# Substitutions in a nanobody directed at an anti-sigma regulatory factor

The target is an anti-sigma regulatory factor (Ser/Thr protein kinase) from Desulfonatronum.

Target sequence: MRQNNPPGFDRLSLPAEYSSLDTFQEFVQERAESAGLPPSAYLKIVMVQEEVLLNIFKNAYPPERQGLVELACGQQEDGQGFLVRYTDQGRPFDPLSAPPPDVTLDIDDREEGGLGILLMKKMSRSQHYQREGDSNILELVFDP

Starting nanobody, numbered sequentially rather than by an antibody scheme: EVQLVESGGGLVQAGGSLRLSCVASGITVRYAPLAWYRQPPGNERDWVATIYRKYIYYADSVKGRFTVSRDNAKNTLYLQMNSLEPEDTATYYCWDHQYDIWGQGTLVTVSS

A model of the two together, with the target as the first chain:
Amino acid sequence: MRQNNPPGFDRLSLPAEYSSLDTFQEFVQERAESAGLPPSAYLKIVMVQEEVLLNIFKNAYPPERQGLVELACGQQEDGQGFLVRYTDQGRPFDPLSAPPPDVTLDIDDREEGGLGILLMKKMSRSQHYQREGDSNILELVFDP
Amino acid sequence: EVQLVESGGGLVQAGGSLRLSCVASGITVRYAPLAWYRQPPGNERDWVATIYRKYIYYADSVKGRFTVSRDNAKNTLYLQMNSLEPEDTATYYCWDHQYDIWGQGTLVTVSS
Repeated sequence: MRQNNPPGFDRLSLPAEYSSLDTFQEFVQERAESAGLPPSAYLKIVMVQEEVLLNIFKNAYPPERQGLVELACGQQEDGQGFLVRYTDQGRPFDPLSAPPPDVTLDIDDREEGGLGILLMKKMSRSQHYQREGDSNILELVFDP
Repeated sequence: EVQLVESGGGLVQAGGSLRLSCVASGITVRYAPLAWYRQPPGNERDWVATIYRKYIYYADSVKGRFTVSRDNAKNTLYLQMNSLEPEDTATYYCWDHQYDIWGQGTLVTVSS
């Protein structure tokens, strides 16, 4: 394995709370920039990541439990794109599985999660969720 | 090669203070996202604190009592522990997020 390039991913783990957002944003942007992504590409990552992280902060852990979220990111080899992976140990939660539309909700209560899914699919090349043991894992791949 | 070496553990009475050190090689403490974890006897490792750039985060159980700092010239990360309680008894580990490298740990025992 080539050692002087990233071994694939740089990682950062922080509490699953809003105060961590800016730090995760700085982390991913620096890595995307260092990998050579232009602003048109890394701004998509930053935009999608905000929605993903806010969803995890809201849903992964109960309010009385301080849990962590791990962000791993890096440029993949052979034109495979820039990978961003989110891992938490919260309750099983697939952010790609939108609940069916609930026509009994008033308009102000809709769309809290649906916009995030739309942004992920619109702005990233691919999205993959899996549950491994006690971990939720969400991977997104972005084109340069 | 990346290495992290913790030191400064020992026996201390409740209410006392200790400062732990984590000397790094193969990485630059100024830029690396580094963390402190602890493992109480017979329990899982618990997150204590993370430092990355100007950002520092603490577990709720240690806020106000523990302080993370670093000395870039010595390439060393510190954990200043004040107002120690018996439940702080644990082996304390330094961890590098990027390389997933742990130190060997340093034991802190807080007696009542």

All structures and effects on binding described here are computed predictions, not measurements.

(1) The first mutant carries R53K in CDR2, where the starting arginine forms salt bridges with E26 and E30 on a target helix. Predicted affinity rises, and this mutant becomes the parent, the design on which further substitutions are made. Lysine pairs with the same glutamates, so the contacts do not explain the gain.

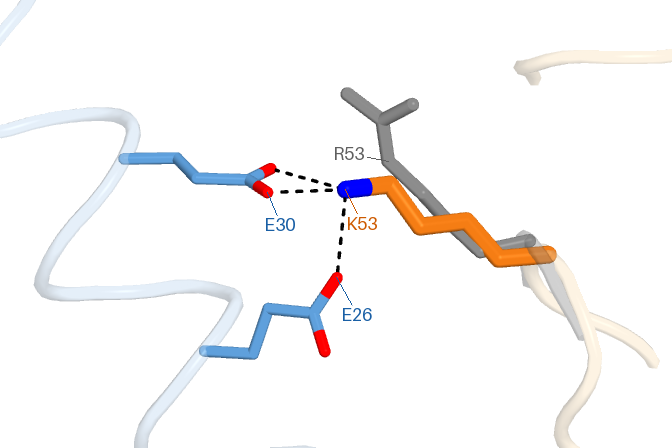
R53K beside target E26 and E30, with the old side chain in gray, the new one in orange and target residues in blue. Each close-up shows one of several predicted models, with close polar atoms joined by dashes; only those that persist from model to model count as bonds in the text.

(2) Y57F alters a CDR2 tyrosine that lies against target L14, P15, S19, S20 and T23 and hydrogen-bonds to T23 and the S19 backbone. The substitution is expected to hurt, and Y57 stays. Phenylalanine touches the same residues but makes neither bond, suggesting that the hydroxyl contributes beyond the packing of the ring.

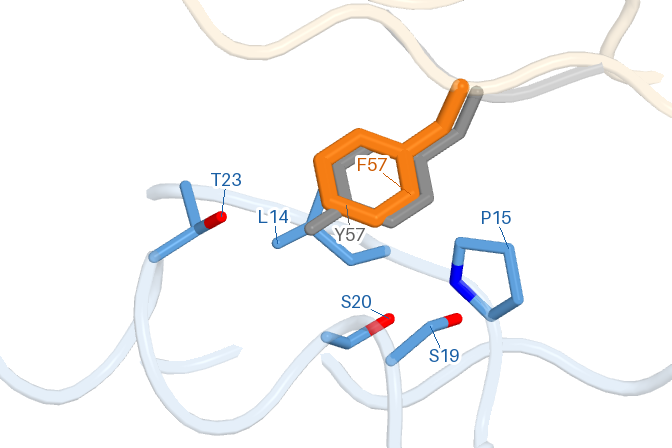
Y57F with target L14, P15, S19, S20 and T23.

(3) P33L replaces a CDR1 proline that only grazes R11 and L12 on a target strand. Predicted affinity falls sharply, and the parent is kept. No reliable binding arrangement emerges. Leucine may crowd the strand, or the loop may depend on the rigidity of proline.

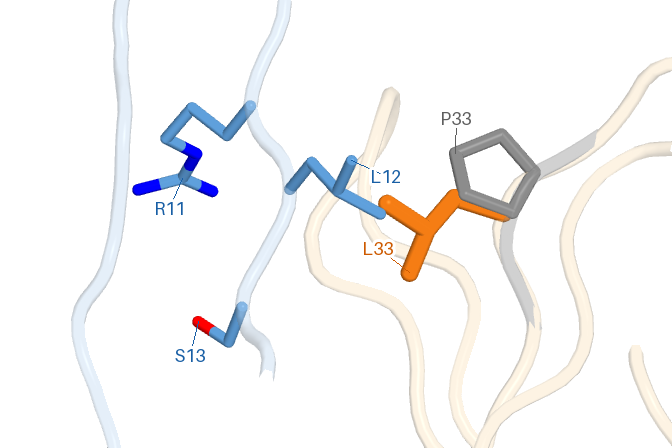
P33L overlaid on the parent's pose, near target R11, L12 and S13.

(4) Y57R puts a long, positively charged side chain in place of the tyrosine bonded to target S19 and T23. The mutant is a poorer predicted binder and is set aside. It docks differently, with R57 forming salt bridges to target E26 and E33 and touching Q29 and Y42. Arginine apparently suits this acidic surface better than the uncharged site the tyrosine occupies.

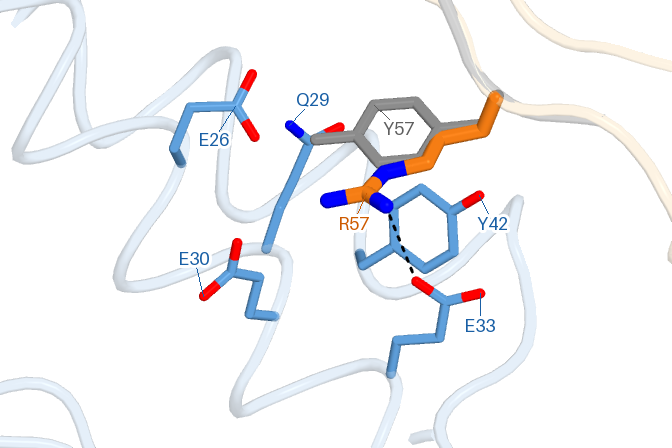
Y57R with target E26, Q29, E30, E33 and Y42, the parent superimposed on the mutant's pose.

(5) P33Y introduces an aromatic ring where the binder's proline lightly brushes target R11 and L12. It is computed to be strongly unfavorable, so P33 remains. The nanobody cannot be placed with confidence, which, as with leucine, could reflect too little room or a changed loop shape.

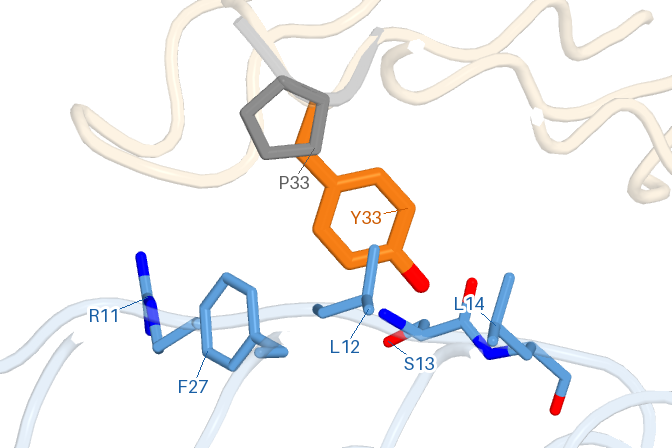
P33Y overlaid on the parent's pose, near target R11, L12, S13, L14 and F27.

(6) T50R/Q98F changes a CDR2 threonine resting on target L14 and a CDR3 glutamine that touches and hydrogen-bonds to target D10. Predicted affinity falls steeply, and neither substitution is kept. There is no dependable model of the complex. Arginine may be too large for the threonine's space, and phenylalanine cannot replace the glutamine's hydrogen bond, but their effects cannot be separated.

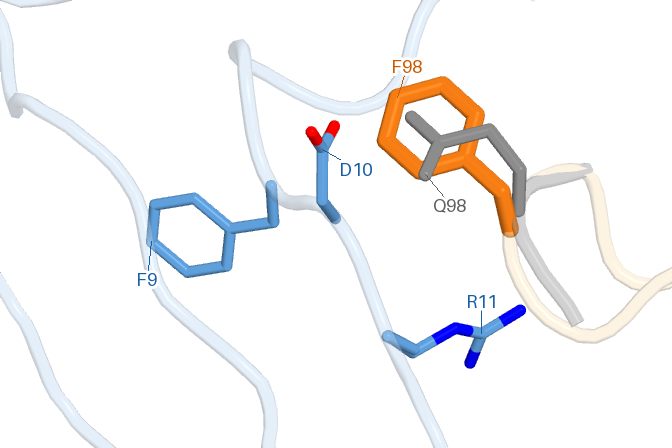
Q98F overlaid on the parent's pose, near target F9, D10 and R11.

(7) Y55F/Y57I replaces two CDR2 tyrosines. Y55 contacts target T23 and E26 and hydrogen-bonds to the latter, while Y57 covers the target patch from L14 to T23. The pair is expected to hurt greatly, and the parent stands. The binding mode is unresolved. Losing both hydroxyls and the ring at position 57 is a plausible cause, though each substitution's share is unknown.

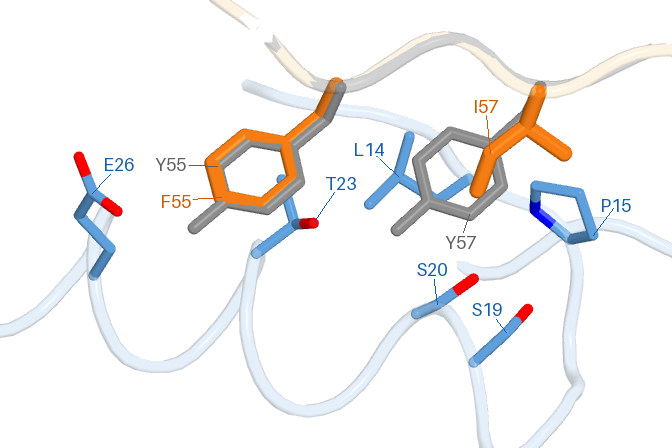
Y55F/Y57I overlaid on the parent's pose, with target L14, P15, S19, S20, T23 and E26.

(8) Y52R exchanges a CDR2 tyrosine that sits against target L12, T23 and F27 and hydrogen-bonds to E30 and R31. This mutant is a far poorer predicted binder and is dropped. It yields no trustworthy pose. Arginine probably fits the nonpolar target residues L12 and F27 badly, and it may be repelled by target R31.

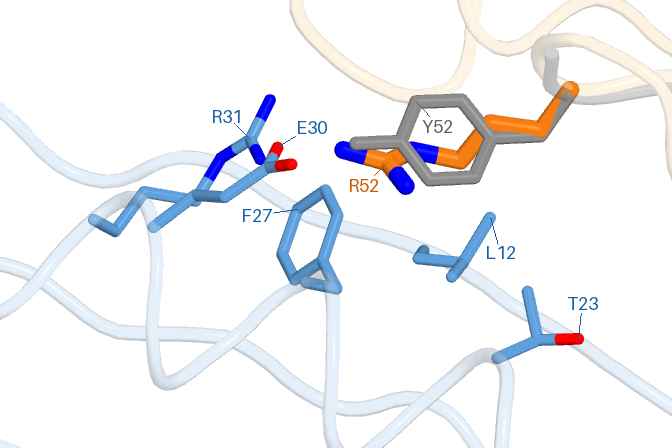
Y52R overlaid on the parent's pose, with target L12, T23, F27, E30 and R31.

(9) Y55F/Q98R alters the binder residues that hydrogen-bond to target E26 and D10, respectively. The combination is computed to be unfavorable and is not adopted. F55 touches only target T23, and R98 touches target D10 without forming a salt bridge. The missing hydrogen bonds may account for the decline, although neither substitution is tested alone.

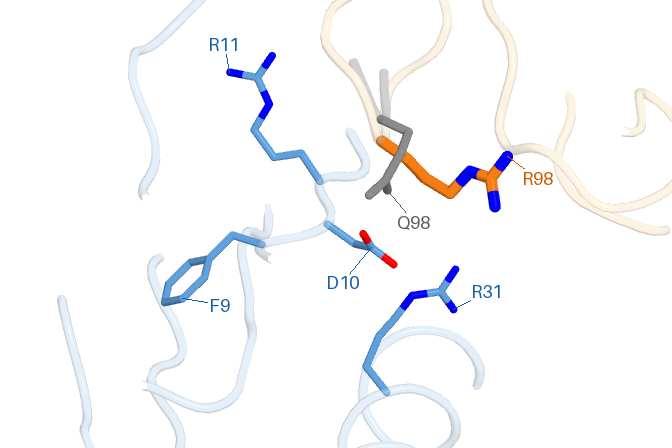
Q98R with target F9, D10, R11 and R31.

(10) Y57M substitutes a flexible, nonpolar chain for the ring lying across target L14, P15, S19, S20 and T23. Predicted affinity falls by a wide margin, and the tyrosine is retained. No convincing complex is obtained. Since methionine lacks both the flat ring and the hydroxyl, hydrophobicity alone seems insufficient here.

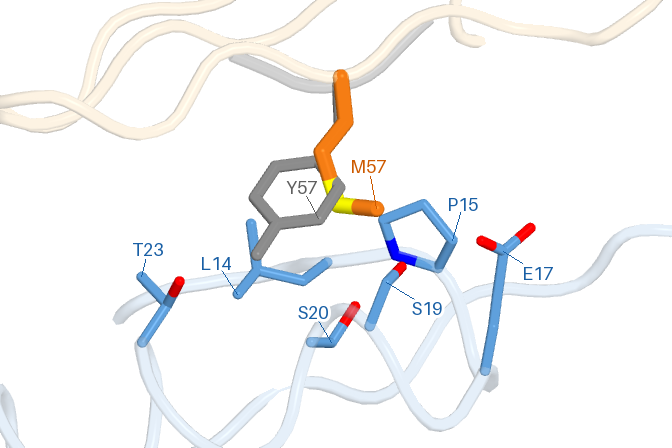
Y57M overlaid on the parent's pose, with target L14, P15, E17, S19, S20 and T23.

(11) Y55H places a smaller ring where the tyrosine touches target T23 and E26 and bonds to E26. The mutant is a better predicted binder and becomes the parent, now carrying R53K/Y55H. Histidine still lies against T23 and hydrogen-bonds to both T23 and E26. Its ring nitrogens, able to donate or accept, appear well matched to these neighboring polar groups on the target helix.

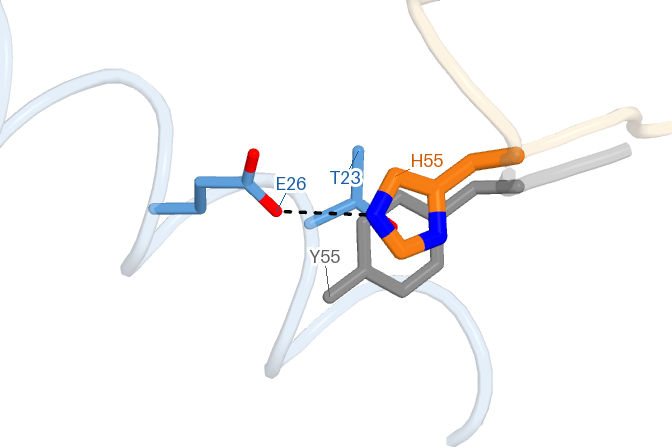
Y55H with target T23 and E26.

(12) K53R restores the starting residue where the binder's lysine pairs with target E26 and E30. The reversion is expected to hurt, so K53 stays. Arginine makes the same salt bridges. The preference for lysine thus persists alongside H55, still without an explanation in the contacts.

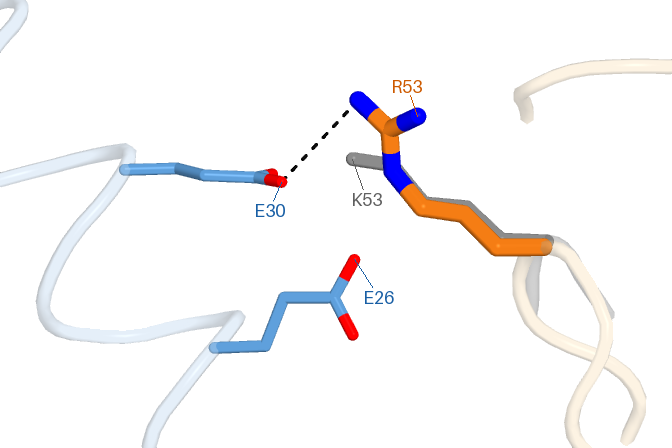
K53R with target E26 and E30.

(13) Q98N/Y99G shortens adjacent CDR3 residues. In the current parent, Q98 rests on target D10, and Y99 on target N5 and P6. Predicted affinity rises, and both substitutions pass into the parent. N98 keeps the D10 contact and adds a hydrogen bond to the target R11 backbone, while G99 has no persistent partner. Binder T50 also gains a bond to the target S13 backbone. A less bulky, more flexible loop may settle better against the strand, but neither substitution can be credited alone.

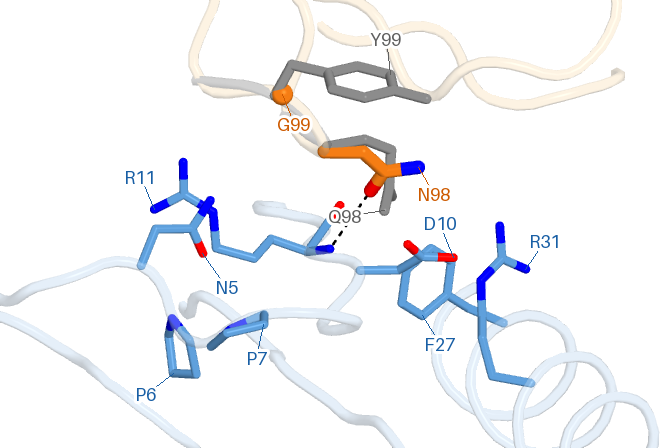
Q98N/Y99G with target N5, P6, P7, D10, R11, F27 and R31.

(14) T50Y/Y58Q changes two CDR2 residues. T50 touches target L14 and bonds to the S13 backbone, and Y58 bonds through its own backbone to target Q66. The pair is computed to be highly unfavorable and is discarded. Q58 preserves the backbone bond, whereas Y50 loses the threonine's interactions and leans on target S13 and L68. New contacts from binder P33, W47 and H97 to target L12, Q66 and S13, respectively, do not compensate. Bulk at position 50 is the likelier cause, consistent with T50R/Q98F, though neither mutant isolates it.

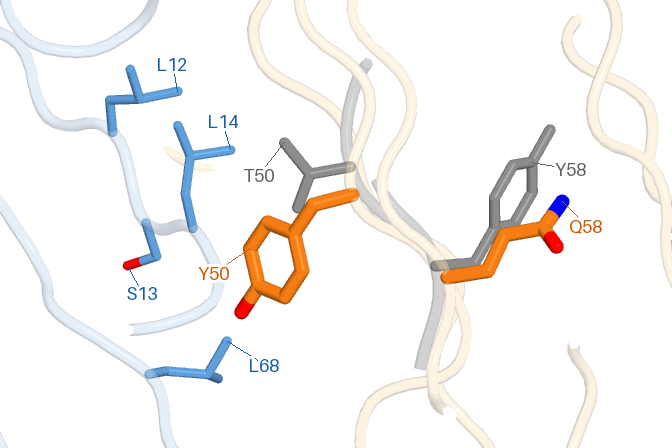
T50Y/Y58Q with target L12, S13, L14 and L68.

(15) K53L puts an uncharged side chain in place of the lysine that bridges target E26 and E30. Predicted affinity is essentially unchanged, and the parent keeps its lysine. Leucine simply rests against E26. The salt bridges may therefore add little net benefit, perhaps because pairing charges carries the cost of stripping water from them.

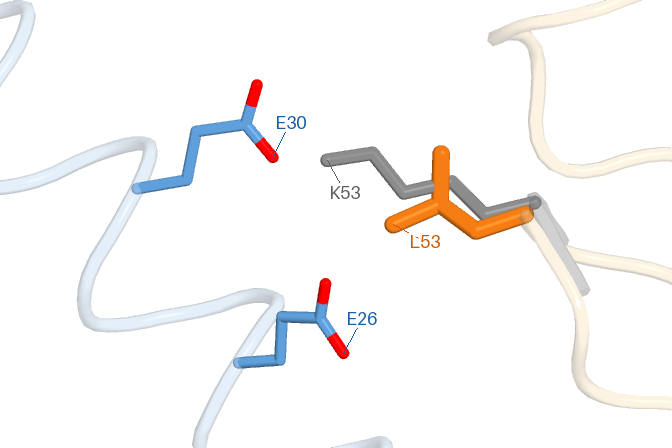
K53L with target E26 and E30.

(16) H97V replaces a CDR3 histidine that lies along target R11, L12 and S13, bonding through its backbone to R11 and through its side chain to the S13 backbone. The mutant is a poorer predicted binder, and H97 is kept. Valine touches R11 and L12 but makes neither bond. Binder T50 also loses its bond to target S13, although binder P33 gains contact with target L12. Histidine seems to support a wider hydrogen-bond network along the strand.

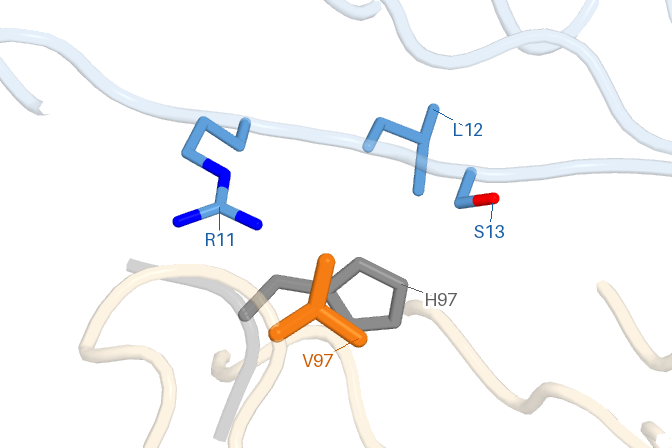
H97V with target R11, L12 and S13.

(17) Y57D brings a short, acidic side chain to the site where tyrosine covers target L14 and P15 and bonds to S19 and T23. It is expected to hurt severely and is not carried forward. The nanobody has no well-defined placement. Aspartate probably cannot span the patch, and it would put a charge against nonpolar residues.

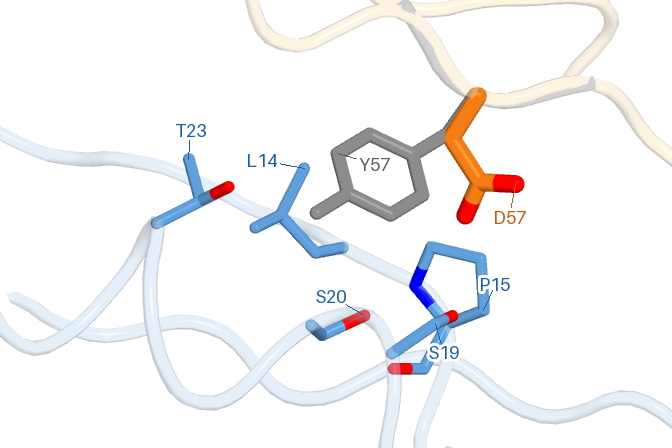
Y57D overlaid on the parent's pose, with target L14, P15, S19, S20 and T23.

(18) Y52W enlarges the ring that contacts target L12 and F27 and bonds to E30 and R31. The substitution is computed to be about neutral, leaving the parent in place. Tryptophan loses the hydrogen bonds but spreads over target L12, T23, E26, F27 and E30. Broader packing plausibly offsets the polar loss.

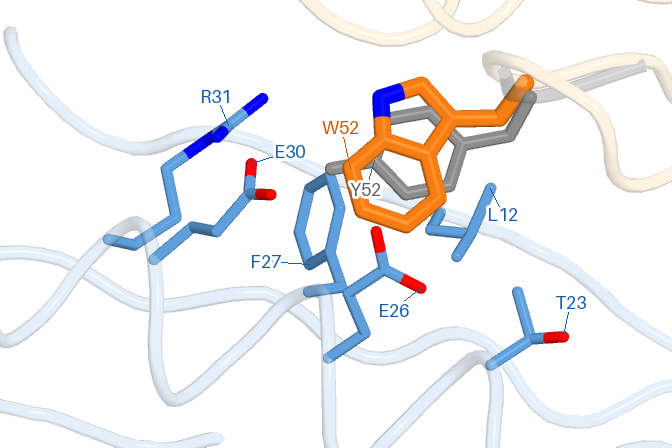
Y52W with target L12, T23, E26, F27, E30 and R31.

The best design overall is mutant 13, which differs from the start by R53K/Y55H/Q98N/Y99G. It is a far better predicted binder than the starting nanobody, and its interface is modelled with confidence.

Final sequence: EVQLVESGGGLVQAGGSLRLSCVASGITVRYAPLAWYRQPPGNERDWVATIYKKHIYYADSVKGRFTVSRDNAKNTLYLQMNSLEPEDTATYYCWDHNGDIWGQGTLVTVSS

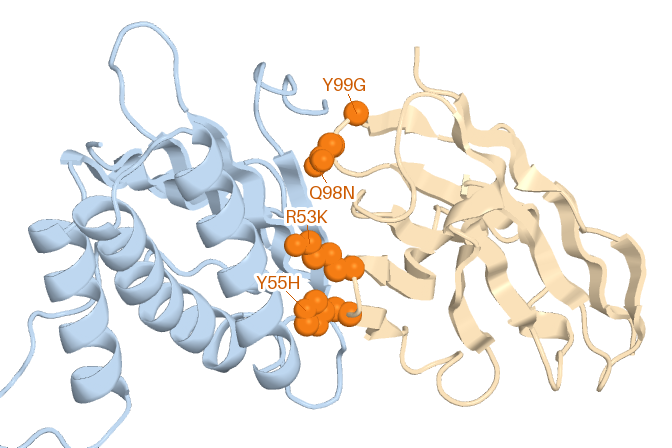
The final complex, with the target in pale blue, the binder in pale orange and side chains that differ from the start as orange spheres.

The predictions favor a binder that sets aromatic CDR2 residues against the target's helix and adjoining strand. Binder position 57 needs tyrosine, apparently for both ring and hydroxyl, and position 52 accepts tyrosine or tryptophan over target L12 and F27. Histidine is preferred at 55, where it bonds to target T23 and E26. At 53, lysine outperforms arginine, but leucine does about as well, so charge there appears optional.

Along target R11 to S13, the predictions favor compact polar residues that hydrogen-bond to the backbone: binder T50, H97 and N98, the last tested only together with G99. The final model also places binder W47 on target P15 and L68, binder Y58 and D60 at target Q66, and binder D100 in a salt bridge with target R11, although the value of these contacts is untested. The changes to avoid are replacing Y57, arginine at 52, valine at 97, larger residues in place of P33 and, probably, bulky side chains at 50.